The target is a metal-dependent protein hydrolase from saccharomyceta, possibly a single domain of it.

Target sequence: MSDTKRQKTEETTMRICTHSGSFHADESLAIFLLRLLPKFSHAQLVRSRNPTDWDASDIVVDVGGKYDGGHKWFDHHQREFNEYFSPQYQTKLSSAGLIYKHFGKDIIQEVLKLQKHSDVDMLYEKVYKEFIEAIDANDNGINNYPSDVEKKFNDRNLTLPSLVSQLNPRWNTNPVDKDFDEAFLKASELMGMAF

Starting binder sequence: MSRRRRSRSSDRRFARRFRRLLRSLFRRIRRIERRLARDGDASEQQIAAIFLVSIVANILAKDGPDGGFSPELKEAVLRAAAAQLAALAR

Predicted structure:
Amino acid sequence: MSDTKRQKTEETTMRICTHSGSFHADESLAIFLLRLLPKFSHAQLVRSRNPTDWDASDIVVDVGGKYDGGHKWFDHHQREFNEYFSPQYQTKLSSAGLIYKHFGKDIIQEVLKLQKHSDVDMLYEKVYKEFIEAIDANDNGINNYPSDVEKKFNDRNLTLPSLVSQLNPRWNTNPVDKDFDEAFLKASELMGMAF
Amino acid sequence: MSRRRRSRSSDRRFARRFRRLLRSLFRRIRRIERRLARDGDASEQQIAAIFLVSIVANILAKDGPDGGFSPELKEAVLRAAAAQLAALAR
């Protein structure tokens, strides 16, 4: 493997790096949020705790011990991490909230195509308050409750999380990556969405 | 910046229209989700669109016809959501 970036001619193809452990609700939602943007929708997901892989990636989520103001590094585990969605919130950001803070307006604008920026701004705030904050608040939550996930599945009634699980192999090319769908279902449950 | 009070009859007409449109929106969301899941060929962009439309629909449902969002914002968002669903119905 060459360690060089000399061949960066595919500016629409991106690499997302996260940790190699089991997926949890917060980073699964964070990665899904990025996928809502065209430049990340087909991004390669790299699962690694090797700093060389972090350095070679375009964006690093939930690993790396850094937050650089939203440029590349989106970790929240470091001791000095003290970021909130805005001054009125008391919930520290986790991976989901951190990604949403920096990309949420673009996501809303890309998907909904609203004409007024003030409309985007109002939805941006409301989506955090009603949905994303719950994930940040439960950032140390236990994602080893398979019975909760199984209760949400129904063979005859597919939901949005089930649609996500049908995404092509790029999401599920590693046995650990199978946990992404389960973690995303947990995130949906924590947000209180009924799909 | 402050919202002006609307007449009582105008508020009732909006409330009935809002509830009707929102119920229709949820029905369409569920129908499209079932179709996409059944066909098994949904793109990431299609899944993304239905996901965000679903979140926005839930926000409007919780706010209601009389909530903090202006009728103008609710109509703009309902219109945007409907346009996304029409594109997804293709």

Every structure and outcome described here is a computational prediction, and none rests on a binding measurement.

The first design replaces Gln84 with Lys in the binder's third helix, and the predicted effect is positive. Gln84 lies against the target's Val111 and hydrogen bonds to its backbone. Lys keeps the contact, as its long aliphatic stem allows, but gives up the hydrogen bond, while binder Leu52 loses touch with target Ile107. These changes do not explain the gain. This design becomes the parent, the best so far, on which further replacements are made.

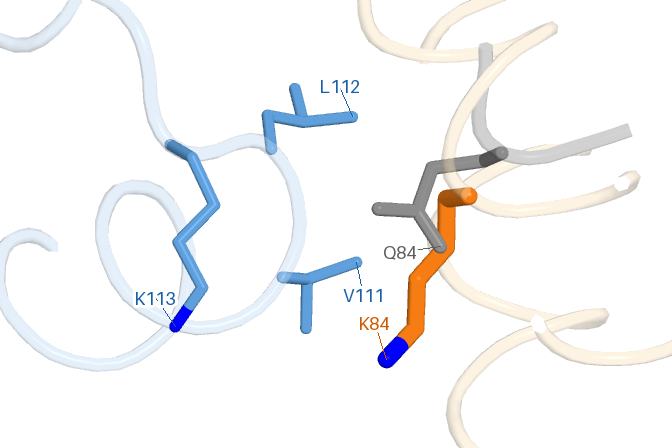
Gln84 to Lys beside target Val111, Leu112 and Lys113, with the old side chain in gray, the new one in orange and target residues in blue. Each close-up shows one of several predicted models, with close polar atoms joined by dashes; the text follows the consensus of the predictions, so the two can differ.

Changing Arg34 to Tyr, Ala48 to Leu, Leu52 to Ile and Phe69 to Trp makes the binder less likely to bind, by the model. Tyr34 loses a marginal contact with target Thr159. In the second helix, Leu48 adds target Arg35 to its neighbors Phe32 and Leu36, while Ile52 and the loop residue Trp69 keep their predecessors' partners. Elsewhere, binder Ile55 parts from target Val127, and binder Val77 from target Leu114 and Leu123. The added bulk may loosen these hydrophobic contacts, but no single replacement can be blamed.

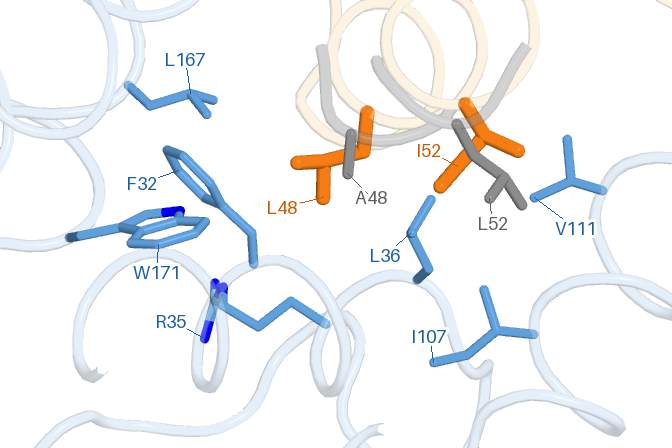
Ala48 to Leu and Leu52 to Ile, with target Phe32, Arg35, Leu36, Ile107 and Val111 among the residues drawn.

Asp41 to Ser, in the loop after the binder's first helix, is neutral in the calculation. Asp41 only grazes target Gln166, and Ser makes no lasting contact. The binder moves somewhat, bringing its Glu44 against target Phe32, but the acidic side chain appears dispensable. The parent is retained.

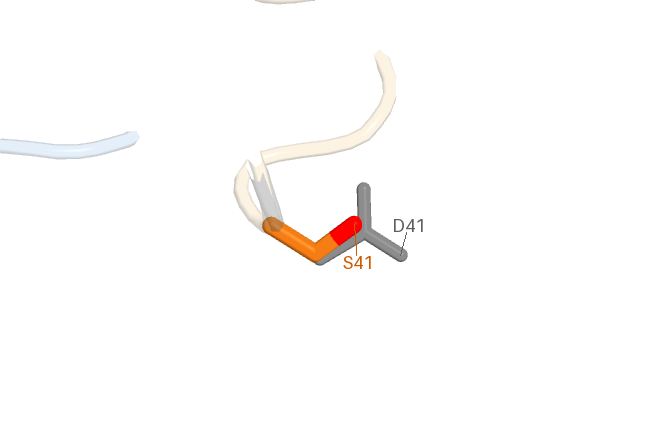
Asp41 to Ser, with the old binder laid onto the new pose and no target residue near enough to draw.

A design combining Arg28 to Ala, Ile55 to Leu, Asn58 to Asp and Lys62 to Glu brings a large predicted loss. No reliable binding arrangement emerges, so only the parent's contacts can be read. There, Arg28 has no regular partner, Ile55 sits among target Val127, Phe131, Met191 and Met193, Asn58 skirts target Phe131, Met193 and Phe195, and Lys62 forms a salt bridge with target Glu130. Turning that bridge into a pair of like charges and placing Asp beside a hydrophobic patch are both plausible causes, though neither is tested alone.

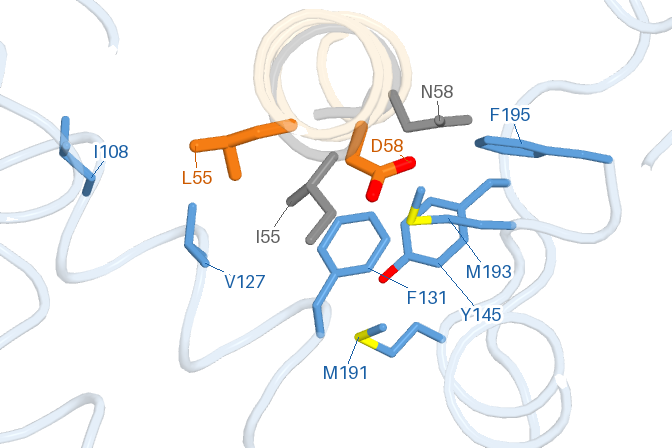
Ile55 to Leu and Asn58 to Asp, laid onto the parent's pose near target Val127, Phe131, Met191, Met193 and Phe195.

Val77 to Ser, in the third helix, is strongly disfavored by the calculation. Val77 rests against target Leu114 and Leu123, whereas Ser only brushes these and Leu112. The binder also moves, and its Glu33 leaves target Leu163. A small hydroxyl-bearing side chain probably covers these leucines too poorly to stand in for a branched hydrocarbon.

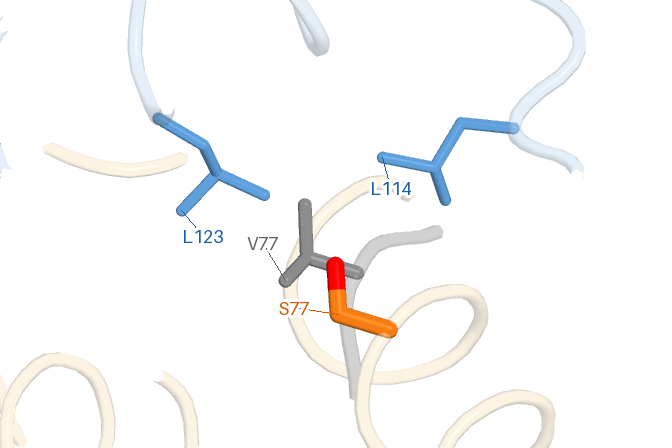
Val77 to Ser beside target Leu114 and Leu123.

With Phe26 changed to Leu in the first helix, the binder is predicted to bind much more weakly. Phe26 has no persistent target contact, and Leu actually gains one, with Phe195. However, the binder settles differently, losing the contacts of its Glu33 with target Leu163 and its Ile47 with target Leu167, along with the hydrogen bond from its Glu44 to target Trp171. In this parent, the new contact seems not to repay the rearrangement.

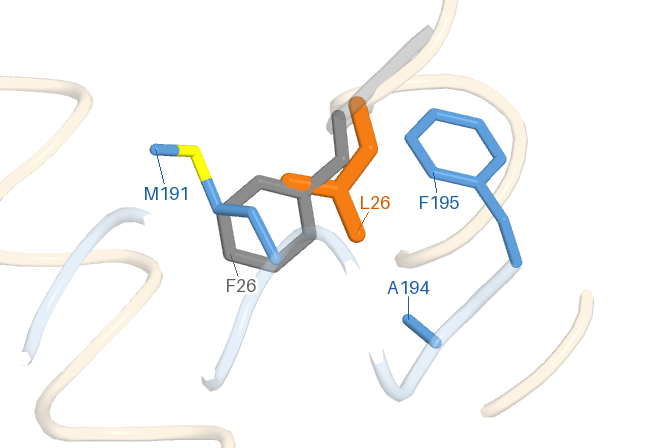
Phe26 to Leu near target Met191, Ala194 and Phe195, with the old binder laid onto the new pose.

Phe26 to Leu together with Glu33 to Ala, Gly68 to Val and Ala80 to Gly gives a predicted gain. Leu26 again meets target Phe195. Glu33 hydrogen bonds to target Thr159 and lies against Leu163, whereas Ala33 contacts Leu167. Val68 lightly touches target Met122, and Gly80 retains only a faint hold on target Leu112 and Val111. As the binder repositions, its Arg30, Leu36 and Ala37 gain contacts with target Leu158, Leu167 and Gln166, respectively, although the hydrogen bond to Trp171 is lost.

Removing a charged side chain may let the first helix settle onto this leucine-rich surface, but the credit cannot be assigned. Since Leu26 alone is unfavorable, its effect evidently has to be judged in context. All four replacements join Lys84 in the new parent.

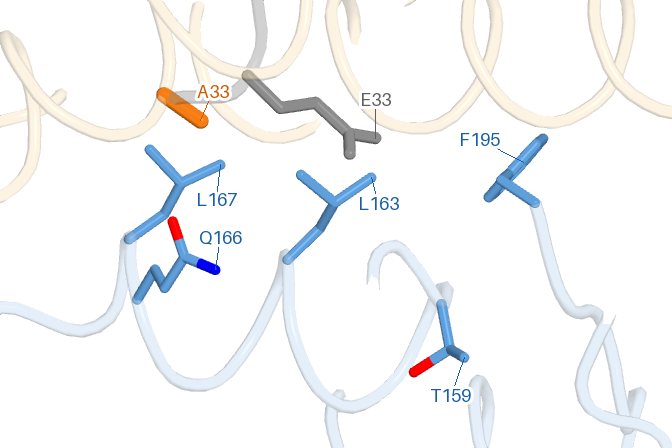
Glu33 to Ala with target Thr159, Leu163, Gln166, Leu167 and Phe195.

The model finds binding far less likely when the second helix carries Glu44 to Ile, Ala48 to Leu, Phe51 to Ala and Ile59 to Thr. It cannot place this design with confidence. In the parent, Glu44 forms a salt bridge with target Arg35, Ala48 fits against target Phe32 and Leu36, and Ile59 meets target Lys126, Val127 and Phe131. Phe51 fills a largely hydrophobic pocket lined by target Leu29, Leu160, Val164, Phe184, Ser188 and Met191. Emptying that pocket is a likely cause, although any of the other replacements could contribute.

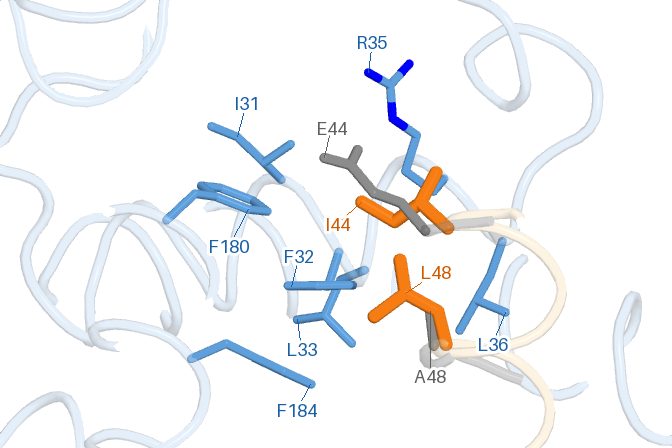
Glu44 to Ile and Ala48 to Leu, laid onto the parent's pose near target Phe32, Arg35, Leu36, Phe180 and Phe184.

The predicted effect of Arg30 to Phe, Ile55 to Tyr, Val56 to Trp and Gly80 to Tyr is negative. The binder adopts a different orientation, in which Phe30 no longer reaches target Leu158. Tyr55 keeps target Phe131 but trades Val127, Leu160 and Met193 for Glu130 and Phe195, and Trp56 keeps target Leu123 while trading Leu112 for Val127. Tyr80 lies against target Val111 and Leu112. Tyr55 and Tyr80 also hydrogen bond to the target backbone at Ala194 and Phe195, respectively. Together, the rings may be too bulky for the parent's fit, at a cost that the new bonds do not recover.

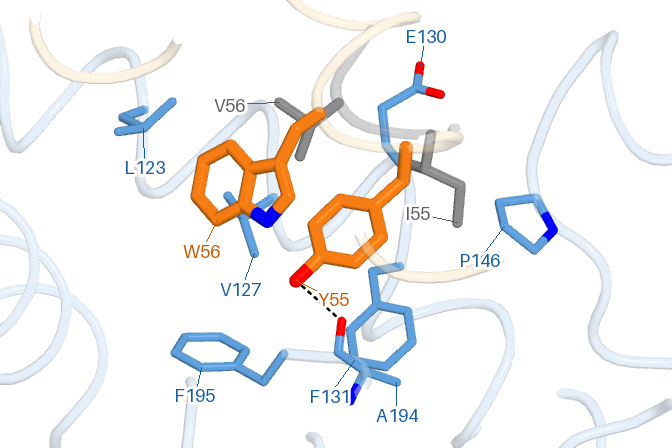
Ile55 to Tyr and Val56 to Trp near target Leu123, Val127, Glu130, Phe131, Ala194 and Phe195, with the old binder laid onto the new pose.

Val77 to Ile leaves predicted binding essentially unchanged, and the parent stays. Ile keeps target Leu123 but not Leu114, and binder Asn58 loses its contact with target Met193. Set beside the Ser result, this suggests that position 77 needs a branched hydrophobic side chain, with nothing to gain from an extra carbon.

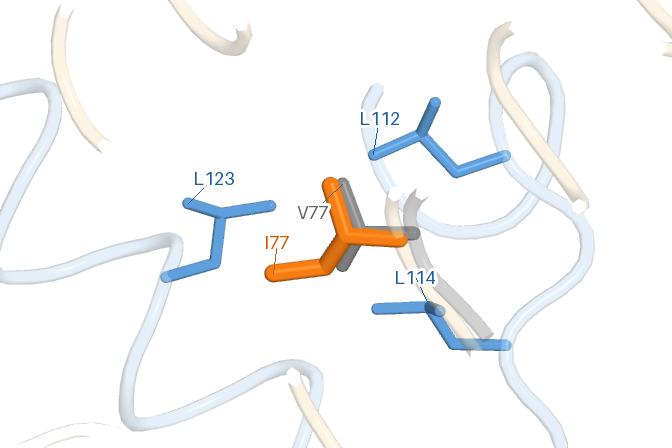
Val77 to Ile with target Leu112, Leu114 and Leu123.

Replacing Ile59 with Phe produces a large predicted loss. Ile59 fits among target Lys126, Val127 and Phe131, whereas with Phe no dependable complex is obtained. Both side chains are hydrophobic, so shape is the probable explanation: this site may be unable to accommodate a broad, rigid ring.

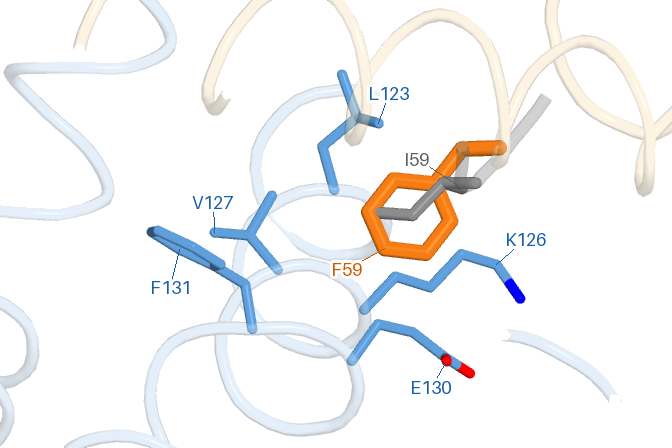
Ile59 to Phe with target Leu123, Lys126, Val127, Glu130 and Phe131.

Phe69 to Gln, in the loop before the third helix, is disfavored by the calculation. Phe69 covers target Met122, Leu123 and Lys126, while Gln reaches only Met122. The binder also moves, and its Arg30, Leu36 and Ala37 lose the target contacts they had gained. The ring probably anchors this end of the interface in a way that a flexible polar side chain cannot.

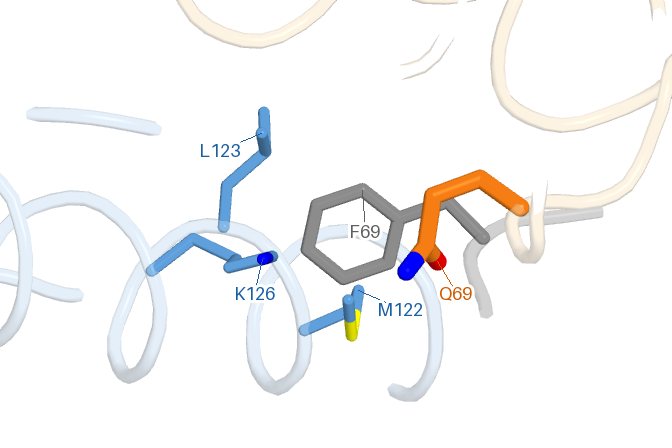
Phe69 to Gln beside target Met122, Leu123 and Lys126.

Ile47 to Phe, in the second helix, has no appreciable predicted effect and is not carried forward. The ring keeps target Leu167 and Phe184, gives up Phe32, and gains Val164 and Trp171. Meanwhile, binder Glu44 comes close to the like-charged target Asp177, and binder Leu36 and Asn58 lose contact with target Leu167 and Met193, respectively. There appears to be room for a ring here, with gains and losses roughly canceling.

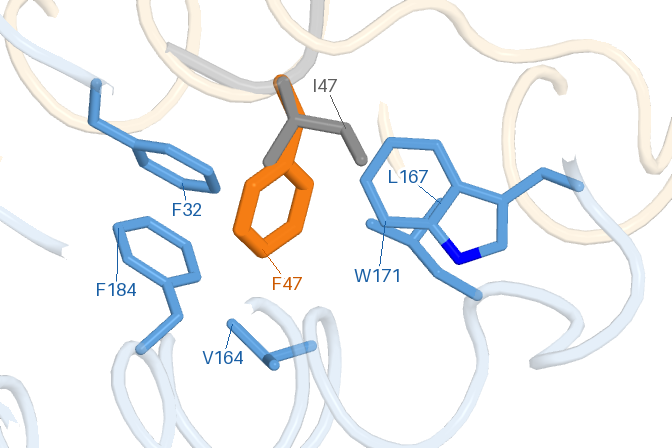
Ile47 to Phe with target Phe32, Val164, Leu167, Trp171 and Phe184.

With Gly40 changed to Met, the design is about as likely to bind as the parent, by the model, and the parent is kept. This loop position merely exchanges a glancing contact with target Pro169 for one with Arg170. Binder Ala42 gains a backbone hydrogen bond to that arginine, but binder Leu36 loses target Leu167, and binder Phe51 loses target Ser188 and Met191. Met seems to find little surface to bury.

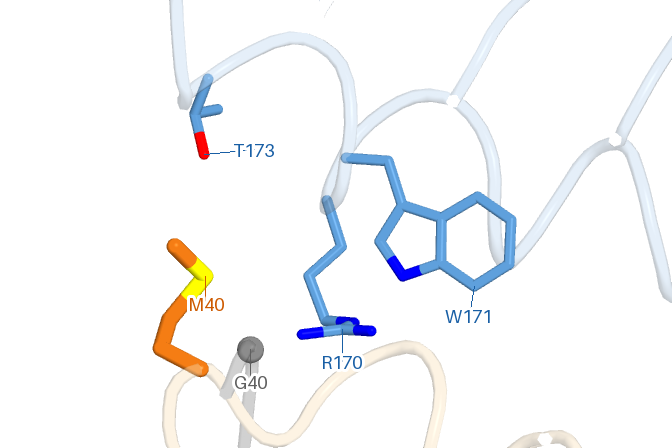
Gly40 to Met near target Arg170, Trp171 and Thr173.

A design with Leu36 to Tyr, Ala37 to Gly, Leu52 to Ile and Val68 to Leu is predicted to bind far more weakly. Its placement is too uncertain to yield contacts. In the parent, Leu36 and Ala37 meet target Leu167 and Gln166, Leu52 lies against target Leu36 and Val111, and Val68 is peripheral. Tyr could crowd the first helix's contact surface and Gly could destabilize that helix. Ile52 has now appeared in two unfavorable designs, but never alone, so the cause remains open.

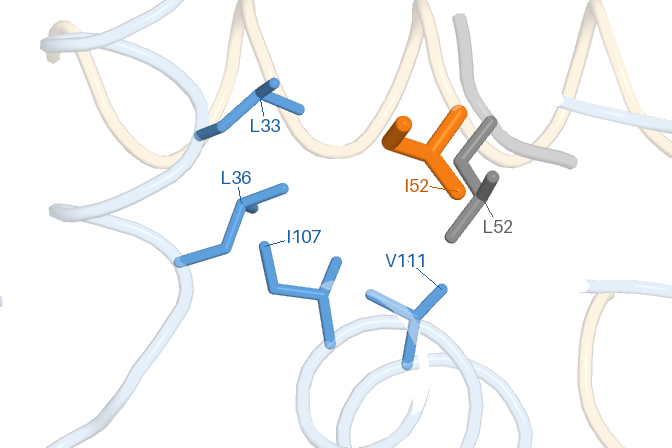
Leu52 to Ile with target Leu33, Leu36, Ile107 and Val111.

Ile55 to Leu on its own gives neither a predicted gain nor a loss, and is not adopted. Leu keeps target Val127 and Phe131 and exchanges Leu160 and Met193 for Met191. The site seems to accept either aliphatic shape, which suggests that the earlier loss involving Leu55 owes more to its companions, although the parent there is different.

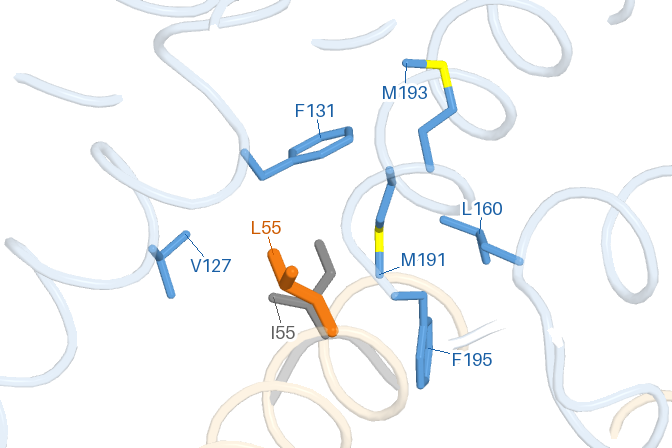
Ile55 to Leu with target Val127, Phe131, Leu160, Met191, Met193 and Phe195.

The best design overall carries Phe26 to Leu, Glu33 to Ala, Gly68 to Val, Ala80 to Gly and Gln84 to Lys. It is strongly favored over the starting binder by the calculation, and its interface is predicted with confidence.

Best design: MSRRRRSRSSDRRFARRFRRLLRSLLRRIRRIARRLARDGDASEQQIAAIFLVSIVANILAKDGPDGVFSPELKEAVLRGAAAKLAALAR

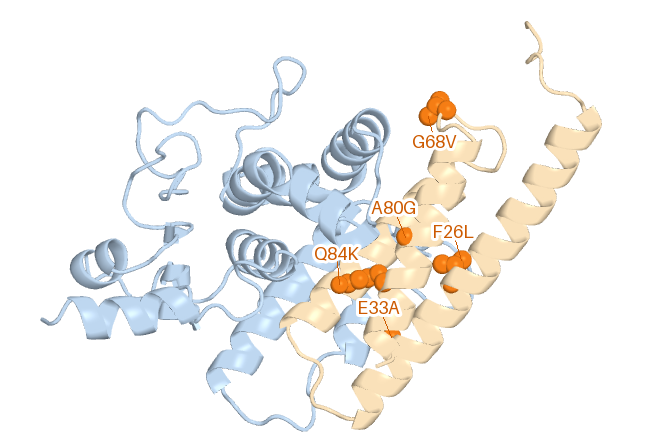
The whole complex, with the target in pale blue, the binder in pale orange and side chains that differ from the start as orange spheres.

For this target, the predictions favor a closely fitted hydrophobic face centered on the binder's second helix. Phe51 occupies the pocket around target Leu160 and Phe184, position 47 accepts Ile or Phe, position 55 accepts Ile or Leu, and position 59 favors Ile over Phe. Beyond that helix, Phe69 and a Val or Ile at position 77 cover the patch around target Leu123. The first helix's Ala33 and Leu36 meet target Leu167, and Lys is preferred to Gln at position 84, while loop positions 40 and 41 tolerate the changes tried.

The predictions disfavor polar side chains at positions 69 and 77, a ring at 59, and Leu26 without its accompanying replacements. On the weaker evidence of combined changes, they also argue against shrinking Phe51, loading the interface with aromatic rings, or disrupting the charge pairs with target Arg35 and Glu130.